Student: One residue stands out in the site on this target: a lone tyrosine on a helix, followed directly by an arginine. The target is the enamine deaminase RidA, from Actinomycetes, and the binder is an 89-residue minibinder.
Target sequence: MAEFKRLNAYGGTRPLSWAVVAGETVYVAGMVGAPIDFDATTPGELIFDSSVEEQMRQTYRNIGVILERAGSSLLRIAQQTVFFTGDSREVMAANRVVRREVFGDHSPASAMAGVQNLFDPQCRLEIQAIAYKLETTPVQQ
Starting binder sequence: SKLMEEHHKEQKVVKAAVELAKKLYTVEQLAALTPEQIKELHKALKKFLKEGLKKVTDASAKKIDRRANYLAKYVISKVKREARQELAQ

In silico complex, binder last:
Amino acid sequence: MAEFKRLNAYGGTRPLSWAVVAGETVYVAGMVGAPIDFDATTPGELIFDSSVEEQMRQTYRNIGVILERAGSSLLRIAQQTVFFTGDSREVMAANRVVRREVFGDHSPASAMAGVQNLFDPQCRLEIQAIAYKLETTPVQQ
Amino acid sequence: SKLMEEHHKEQKVVKAAVELAKKLYTVEQLAALTPEQIKELHKALKKFLKEGLKKVTDASAKKIDRRANYLAKYVISKVKREARQELAQ
Repeated sequence: MAEFKRLNAYGGTRPLSWAVVAGETVYVAGMVGAPIDFDATTPGELIFDSSVEEQMRQTYRNIGVILERAGSSLLRIAQQTVFFTGDSREVMAANRVVRREVFGDHSPASAMAGVQNLFDPQCRLEIQAIAYKLETTPVQQ
Repeated sequence: SKLMEEHHKEQKVVKAAVELAKKLYTVEQLAALTPEQIKELHKALKKFLKEGLKKVTDASAKKIDRRANYLAKYVISKVKREARQELAQ
């Protein structure tokens, strides 16, 4: 049977997965732009930078940690959806800067859409990603 | 990616900042920080984080200051939560 496992949030104390691994595919939960203690067993306070650009960097850092734990990487993201609130021009400007830091020459299939609200008024964006595990052959940097 | 390379270096600085907080205050104090203790701890952590981040990133001094300010808030939240959990056991 192909691999199917949860990367549990909060040590499995909550009905929440950081990601689900199904075969070679990693489904990452929607992540937001506040630092996450991925080793914690209880939720902590989410502290958002007021800058959309900084929230975007932090969101990808969070996704990156989860993907690394799942045997993947940011460069293995095949598809992503970016949900944001507020002015789309701010988000697009942030994306132009941040995407190079995250993806380099990689370009995942992407959608970006404005929504009325995210769970916290200070949360400006949330990103859901689908990635593939690293190849069995060693990955060269 | 470049972002993750910087993240891993930054995380070492953040972990050291957590240890600094634990050296400055007891577990009992961390669990029940007063507003004045939070202000003093934030100032100390921000200074420590600024110096540490300068060694691991090429970002401007303004960006480093902003990041250090933000991470100090995160460290305080983390040590407070951990202290409360430890005392509850």
What surrounds that tyrosine?

Tutor: It is the target's Tyr60, and near it lie Arg57, Arg61, Leu74, Glu101 and Val102, a mix of greasy and charged surface. The rest of the site is mostly loop, from Pro35 to Asp37 and from Thr42 to Ser51. The binder's helix 1 faces the tyrosine side, while its helix 4 runs along the loops and reaches Arg57, Gln58 and Arg61. Structures and binding effects alike are computed by a model, not measured, so whether any of these designs really binds is unknown.

Student: The first step is L3F, near the start of the binder's helix 1. What does it do?

Tutor: It is predicted to be beneficial, and Phe3 joins the running best. Leu3 lies against the target's Arg57, Tyr60, Arg61, Glu101 and Val102, and its backbone hydrogen-bonds to the backbone of Glu101. Phe3 keeps those side-chain neighbours and adds Leu74, though the backbone bond is no longer seen. The larger aromatic ring probably suits this broad, partly greasy patch better.

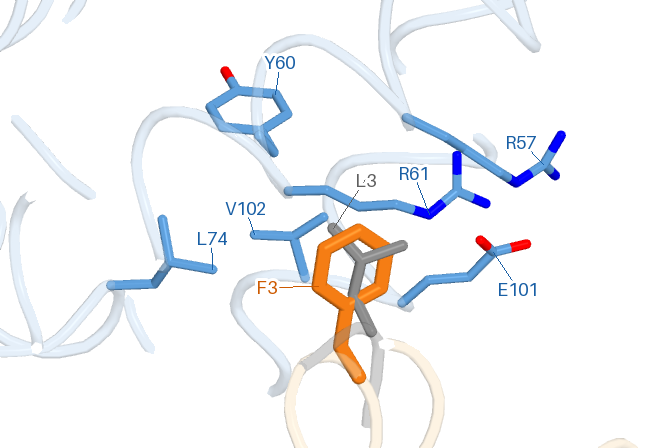
L3F in close-up, with the old side chain in gray, the new one in orange and the target's Arg57, Tyr60, Arg61, Leu74, Glu101 and Val102 in blue. The close-ups each come from a single predicted structure, whose polar contacts are dashed; some don't hold up in repeat predictions, and the text doesn't count them.

Student: Now R81Q, towards the far end of the binder's helix 4.

Tutor: Predicted binding is improved, so Gln81 is carried forward with Phe3. Arg81 hydrogen-bonds to Thr42 and to the backbone of Thr42 and Pro43, and also rests on Thr42 and Gly44. Gln81 bonds to the backbone of Pro43 and Glu45 instead. An uncharged polar side chain seems to be enough for this loop.

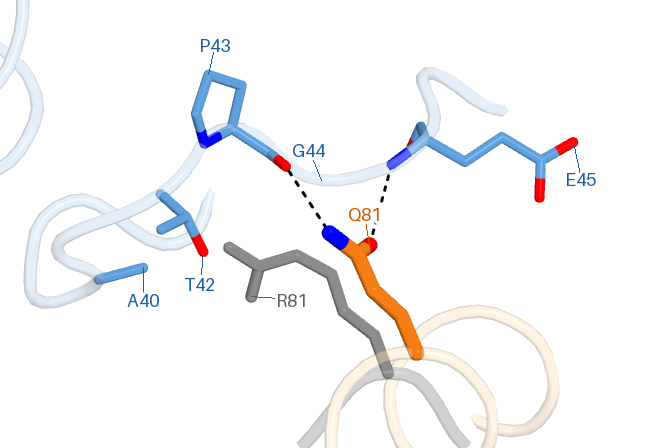
R81Q in close-up beside the target's Thr42, Pro43, Gly44 and Glu45.

Student: The next step joins three replacements: F3Y + E5K + K78E. Two are on helix 1 and one is on helix 4.

Tutor: The predicted effect is strongly negative, and the running best keeps Phe3, Glu5 and Lys78. Before the change, Phe3 covers the Tyr60 patch, Glu5 has no steady contact and Lys78 forms a salt bridge with the target's Asp37. Afterwards the model can't place the binder with confidence, so there are no new contacts to read. K78E puts a negative charge where a positive one met Asp37, which may contribute, but the three effects can't be separated.

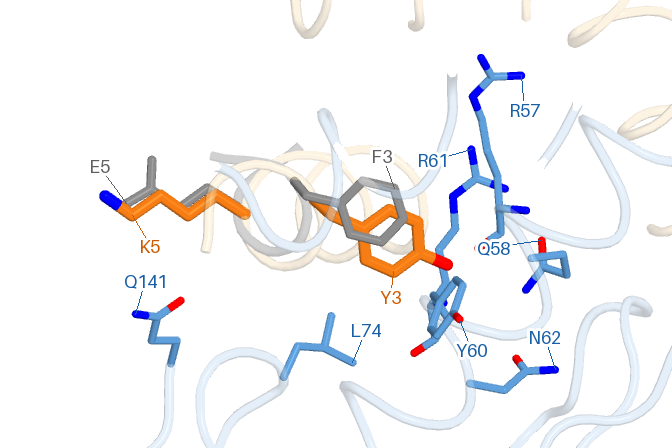
F3Y + E5K laid onto the earlier design's pose, near the target's Arg57, Tyr60, Arg61 and Leu74.

Student: What about Y74F, in the middle of helix 4? It removes only a hydroxyl.

Tutor: It is predicted to be deleterious, so Tyr74 stays. The contacts don't explain why: both Tyr74 and Phe74 lie against the target's Pro35. Nearby, Gln81 gains a hydrogen bond to Thr42, while the binder's Ser77 loses its contact with Ile47.

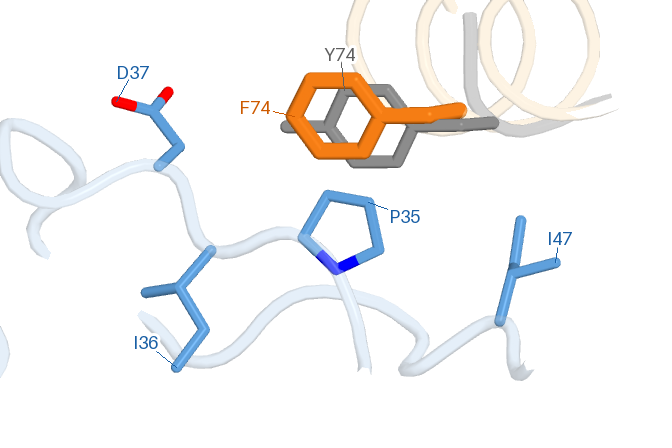
Y74F in close-up, with the target's Pro35, Ile36, Asp37 and Ile47.

Student: Then V56I + Y70L + Y74W, one replacement on helix 3 and two on helix 4.

Tutor: This step is predicted to be beneficial, and all three replacements enter the running best. Residue 56 has no steady target contact before or after. Tyr70 touches Pro35, Ile47, Phe48 and Asp49 and bonds to the backbone of Ile47; Leu70 keeps Pro35, Ile47 and Asp49 but loses that bond. Tyr74 meets only Pro35, whereas Trp74 also reaches Ile36, Asp37 and Ile47 and bonds to the backbone of Pro35. Elsewhere, the binder's Lys63 gains a salt bridge with Glu53. The larger tryptophan might help, but nothing here isolates it from the other two.

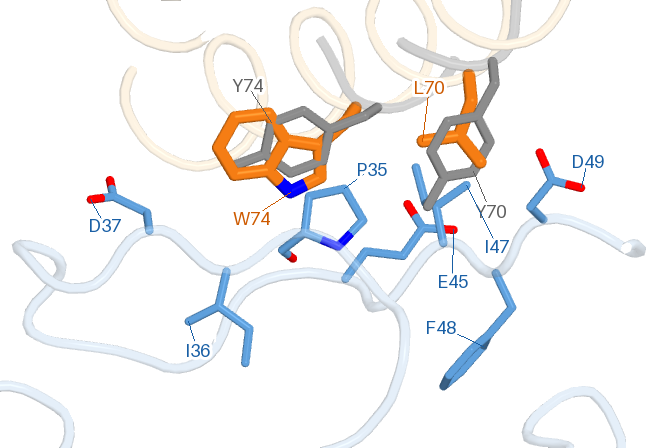
Y70L + Y74W in close-up, with the target's Pro35, Ile36, Asp37, Ile47, Phe48 and Asp49.

Student: From that design, L70K + L71M + K73S changes three neighbours on helix 4.

Tutor: Predicted binding is reduced, and none of the three is kept. Leu70 sits firmly against Pro35, Ile47 and Asp49, but Lys70 makes only faint contact with Ile47, Phe48 and Asp49. Lys73 loses most of its hold on Ile47 when it becomes serine, and residue 71 matters little to the contacts either way. A charged side chain is probably a poor match for the greasy Pro35 and Ile47, though the shorter Ser73 may share the blame.

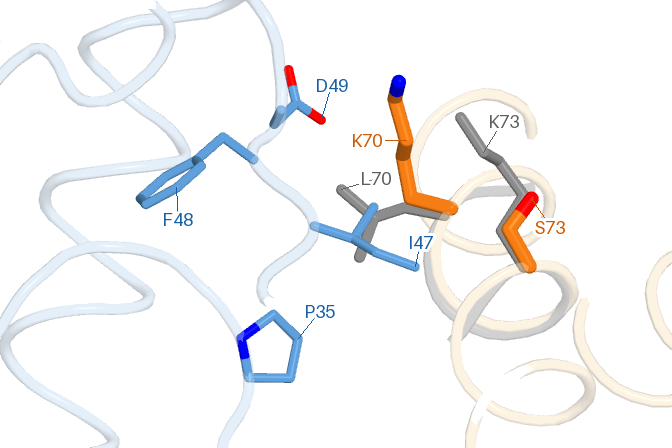
L70K + K73S in close-up, with the target's Pro35, Ile47, Phe48 and Asp49.

Student: R67I comes next, also on helix 4. Does an isoleucine fit there?

Tutor: It is expected to hurt, and by a large margin, so Arg67 remains. Arg67 hydrogen-bonds to the target's Gln58, even though it sits close to the like-charged Arg61. Ile67 has only a slight touch on Glu54, and Trp74 loses Ile36 and Ile47. The likely cost is the bond to Gln58, which a greasy side chain can't make.

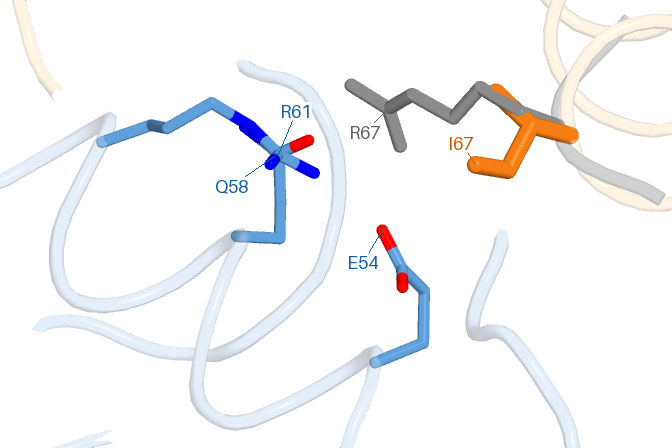
R67I in close-up, with the target's Glu54, Gln58 and Arg61.

Student: And R67N, which keeps that position polar?

Tutor: The predicted effect is again strongly negative, and Arg67 stays. Asn67 has no steady target contact, so the bond to Gln58 goes here too. Asparagine is polar but much shorter than arginine, which may be why it fails to replace it. Trp74 also loses Ile36 and Ile47, and Arg66 no longer rests on Asp49.

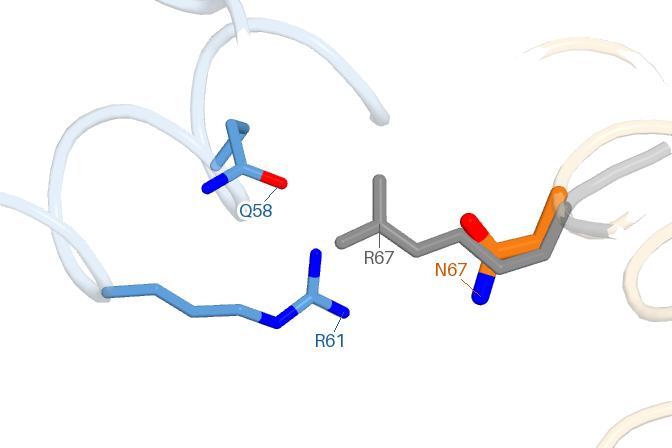
R67N in close-up, with the target's Gln58 and Arg61.

Student: Back on helix 1, what does H8Q do?

Tutor: It is predicted to be neutral, and the running best keeps His8. His8 hydrogen-bonds to the target's Glu68, and so does Gln8. One polar side chain appears to stand in for the other.

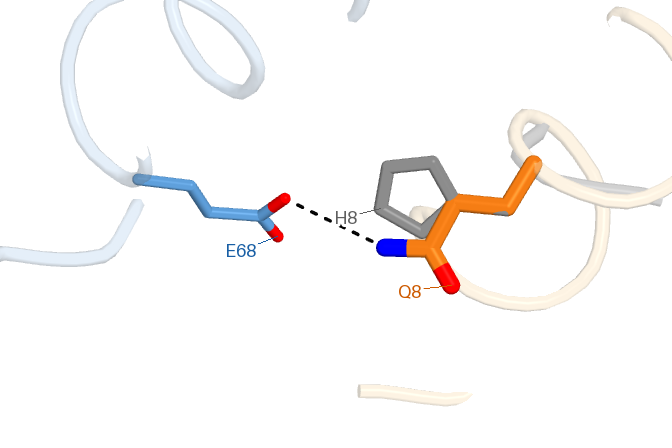
H8Q in close-up beside the target's Glu68.

Student: W74Y puts tyrosine back at 74, with Ile56 and Leu70 still in place.

Tutor: Predicted binding is essentially unchanged, and Trp74 is retained. Tyr74 touches only Pro35, giving up Ile36, Asp37, Ile47 and the bond to the backbone of Pro35. Those extra contacts therefore seem to count for little. It also suggests that the gain from V56I + Y70L + Y74W doesn't depend on the tryptophan.

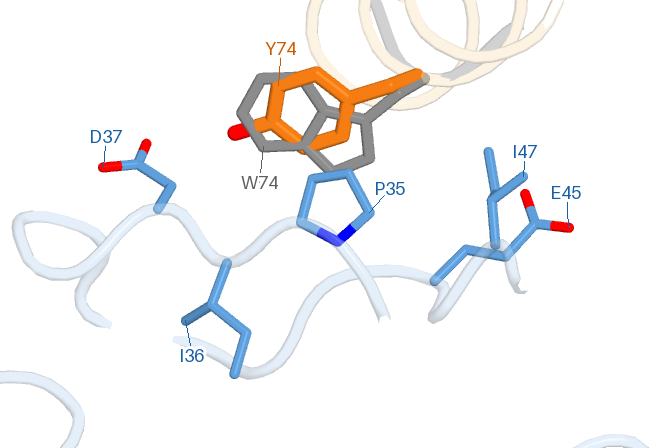
W74Y in close-up, with the target's Pro35, Ile36, Asp37 and Ile47.

Student: Next is F3K + M4Y + K63Y, with two replacements on helix 1 and one on helix 4.

Tutor: This step is predicted to be highly deleterious, and all three are dropped. Phe3 covers the Tyr60 patch, Met4 rests on Gly64, Val65 and Leu74, and Lys63 pairs with Glu53. With the replacements, the model finds no binding arrangement it trusts. Lys3 would swap a greasy ring for a positive charge near Arg57 and Arg61, a plausible problem, but the shares of the other two are unknown.

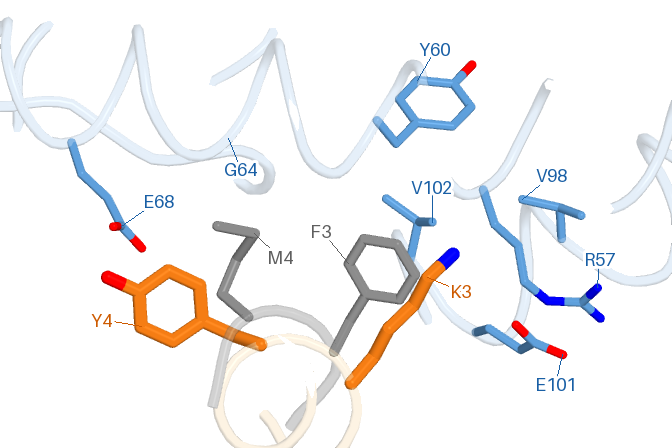
F3K + M4Y laid onto the earlier design's pose, near the target's Arg57, Tyr60, Gly64, Glu101 and Val102.

Student: R67L tries leucine at 67.

Tutor: The predicted effect is negative, though less severe than with isoleucine or asparagine, and Arg67 stays. Leu67 makes no steady contact, so the hydrogen bond to Gln58 is missing once more, and Trp74 loses Ile36. Losing that bond fits all three results, but the contacts don't settle why leucine is the milder loss.

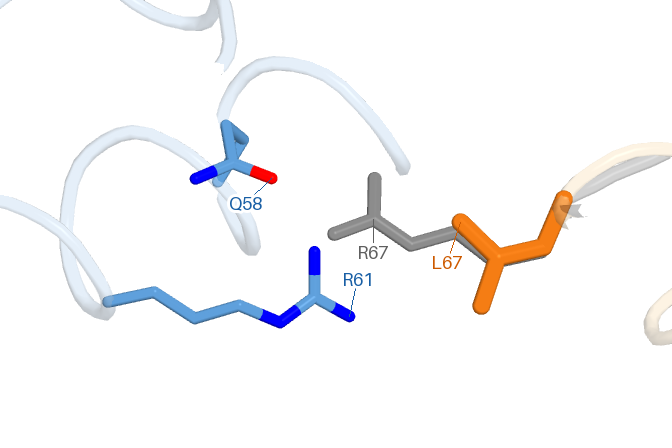
R67L in close-up, with the target's Gln58 and Arg61.

Student: F3N changes helix 1 alone. What happens?

Tutor: Predicted binding is greatly reduced, and Phe3 is kept. Phe3 spans Arg57, Tyr60, Arg61, Leu74, Glu101 and Val102; with Asn3, the model has no reliable placement to show. As the only replacement, it carries the whole effect. Asparagine is probably too small and too polar to cover that patch.

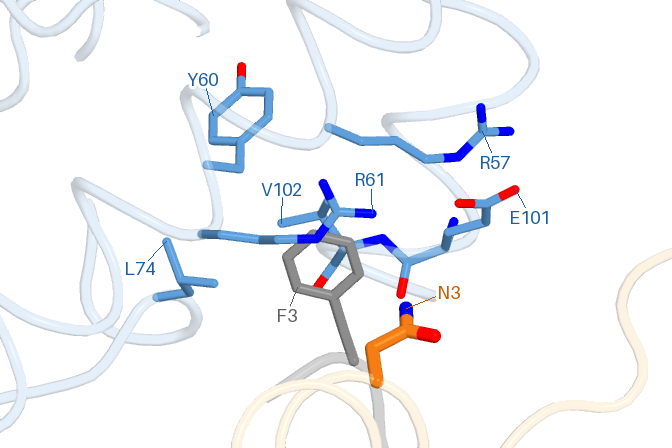
F3N laid onto the earlier design's pose, with the target's Arg57, Tyr60, Arg61, Leu74, Glu101 and Val102.

Student: Q85D sits near the end of helix 4.

Tutor: It is predicted to be neutral, and Gln85 remains in the running best. Gln85 hydrogen-bonds to the target's Thr42, while Asp85 hardly reaches it. Gln81 also loses its bonds to Thr42 and to the backbone of Pro43. The flat outcome suggests that this end of the interface contributes little.

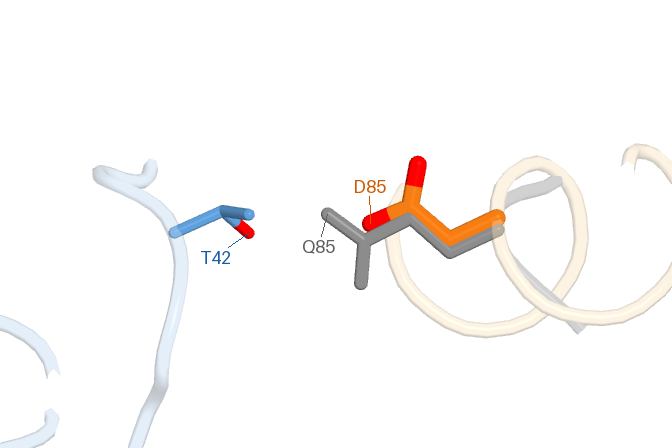
Q85D in close-up beside the target's Thr42.

Student: Then F3Y + K63L + R66K, one on helix 1 and two on helix 4.

Tutor: This is expected to hurt, and none is adopted. Tyr3 keeps Tyr60, Leu74, Glu101 and Val102 and bonds to the backbone of Arg57, but no longer lies against Arg57 or Arg61. Leu63 can't form the salt bridge that Lys63 makes with Glu53. Lys66 keeps Arg66's salt bridge with Asp49 but loses its bond to Ser50. The lost charge at 63 is one likely cost, though the step doesn't single it out.

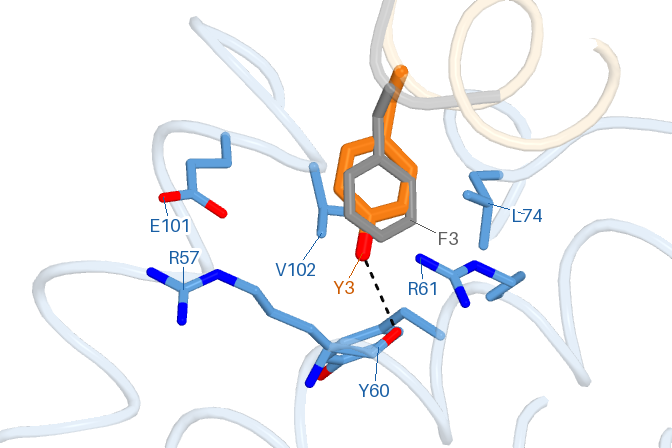
F3Y in close-up, with the target's Arg57, Tyr60, Arg61, Leu74, Glu101 and Val102.

Student: R67E + L70A + L71M makes three replacements on helix 4.

Tutor: The predicted effect is strongly negative, and the running best is unchanged. Arg67 loses its bond to Gln58 on becoming glutamate, and Leu70 loses Pro35, Ile47 and Asp49 on becoming alanine. None of the three new side chains has a steady contact, and Lys63 loses its salt bridge with Glu53. Alanine is probably too small to fill leucine's place, but the damage can't be divided among the three.

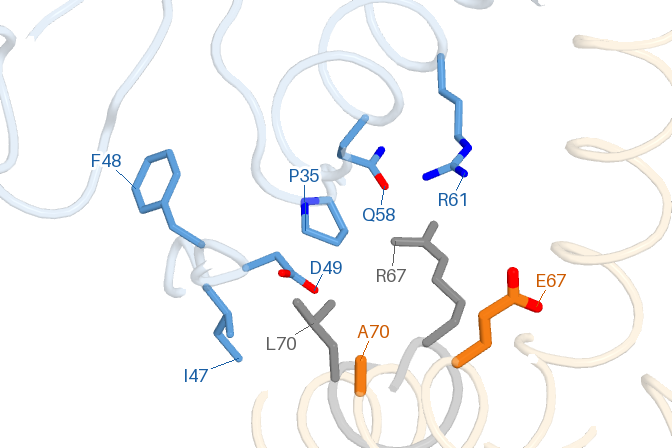
L70A + R67E in close-up, with the target's Pro35, Ile47, Asp49, Gln58 and Arg61.

Student: F3L + L70Y + W74F brings back two starting residues, at 3 and 70, and puts phenylalanine at 74.

Tutor: It is predicted to be deleterious, so Phe3, Leu70 and Trp74 stay. Leu3 loses Leu74 but regains the backbone bond to Glu101. Tyr70 trades Pro35 for Phe48, and Phe74 gives up Ile47 and the bond to the backbone of Pro35. The smaller Leu3 may cover its patch less well, in keeping with L3F, but all three replacements could contribute.

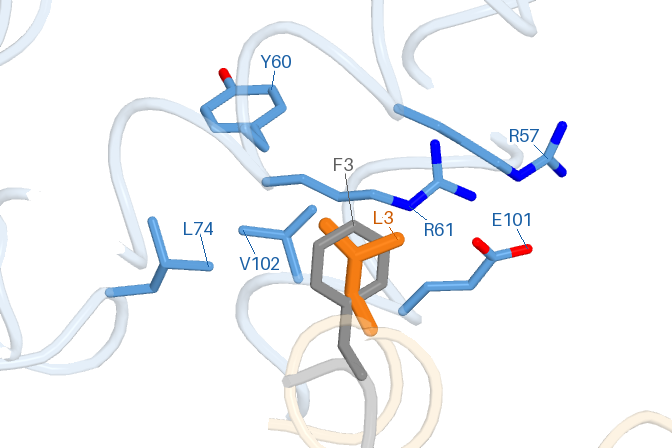
F3L in close-up, with the target's Arg57, Tyr60, Arg61, Leu74, Glu101 and Val102.

Student: K78R swaps one positive charge for another on helix 4.

Tutor: Predicted binding is unchanged, and Lys78 is kept. Both Lys78 and Arg78 form a salt bridge with the target's Asp37. The positive charge seems to matter more than which side chain carries it.

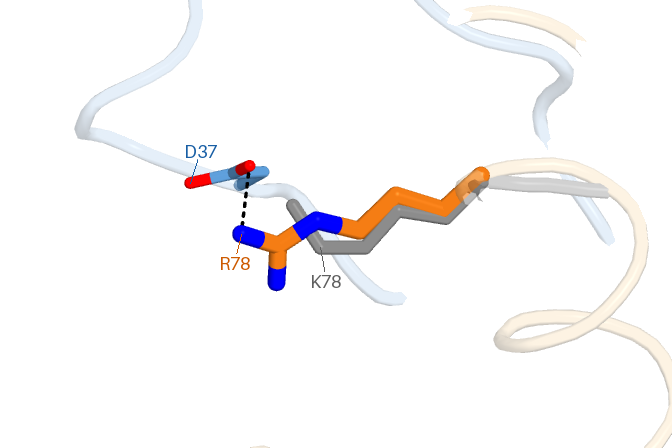
K78R in close-up beside the target's Asp37.

Student: And F3Q + R67M + K78G?

Tutor: The predicted effect is strongly negative, and all three are rejected. Phe3 covers the Tyr60 patch, Arg67 bonds to Gln58 and Lys78 pairs with Asp37; afterwards the model gives no dependable pose. Gly78 has no charge to offer Asp37, one likely cost among three that can't be told apart.

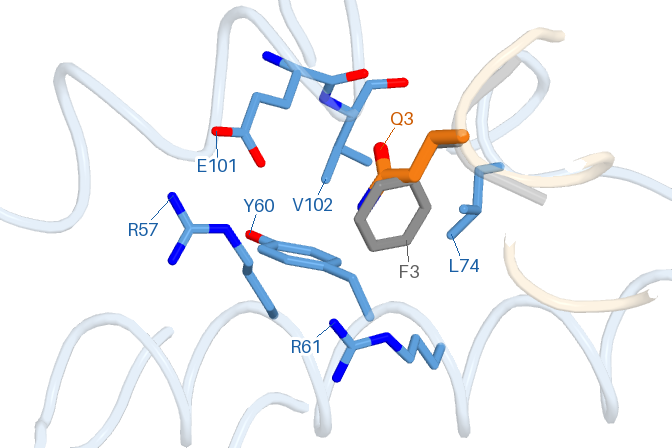
F3Q laid onto the earlier design's pose, with the target's Arg57, Tyr60, Arg61, Leu74, Glu101 and Val102.

Student: Which design is the overall best, then?

Tutor: It is the one from V56I + Y70L + Y74W, which also carries L3F and R81Q. Its predicted improvement over the start is large.
Final binder sequence: SKFMEEHHKEQKVVKAAVELAKKLYTVEQLAALTPEQIKELHKALKKFLKEGLKKITDASAKKIDRRANLLAKWVISKVKQEARQELAQ

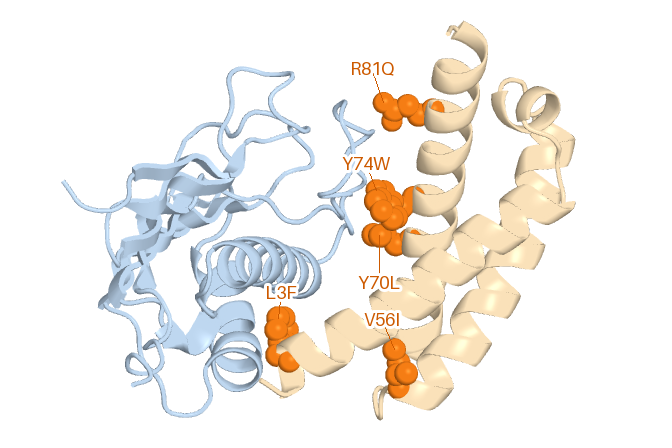
The whole final complex, with the target in pale blue, the binder in pale orange and the side chains that differ from the start as orange spheres.

Student: So what does this target want from a binder?

Tutor: The predictions favor a large aromatic at position 3, over the target's Tyr60, Leu74 and Val102. Phenylalanine does best there; asparagine alone is very costly, and lysine and glutamine appear only in steps that fail badly. Tyrosine at 3 is unproven, since it always comes with other replacements.

At 67, they favor arginine, bonded to Gln58: isoleucine, asparagine and leucine each hurt on their own. At 70, leucine against Pro35 and Ile47 looks suitable, while lysine, alanine and tyrosine appear only in losing combinations. At 78, a positive charge facing Asp37 is favored, and lysine and arginine serve equally well. Lys63 facing Glu53 and Arg66 facing Asp49 look worth keeping, though neither is tested alone.

Other positions are more tolerant. Tryptophan and tyrosine are equivalent at 74 in the later design, glutamine can replace His8, and aspartate can replace Gln85. At 81, glutamine is favored over arginine. What the predictions advise against is a small or polar residue at 3, the loss of Arg67, and a negative charge facing Asp37, although that last warning rests on one combined step.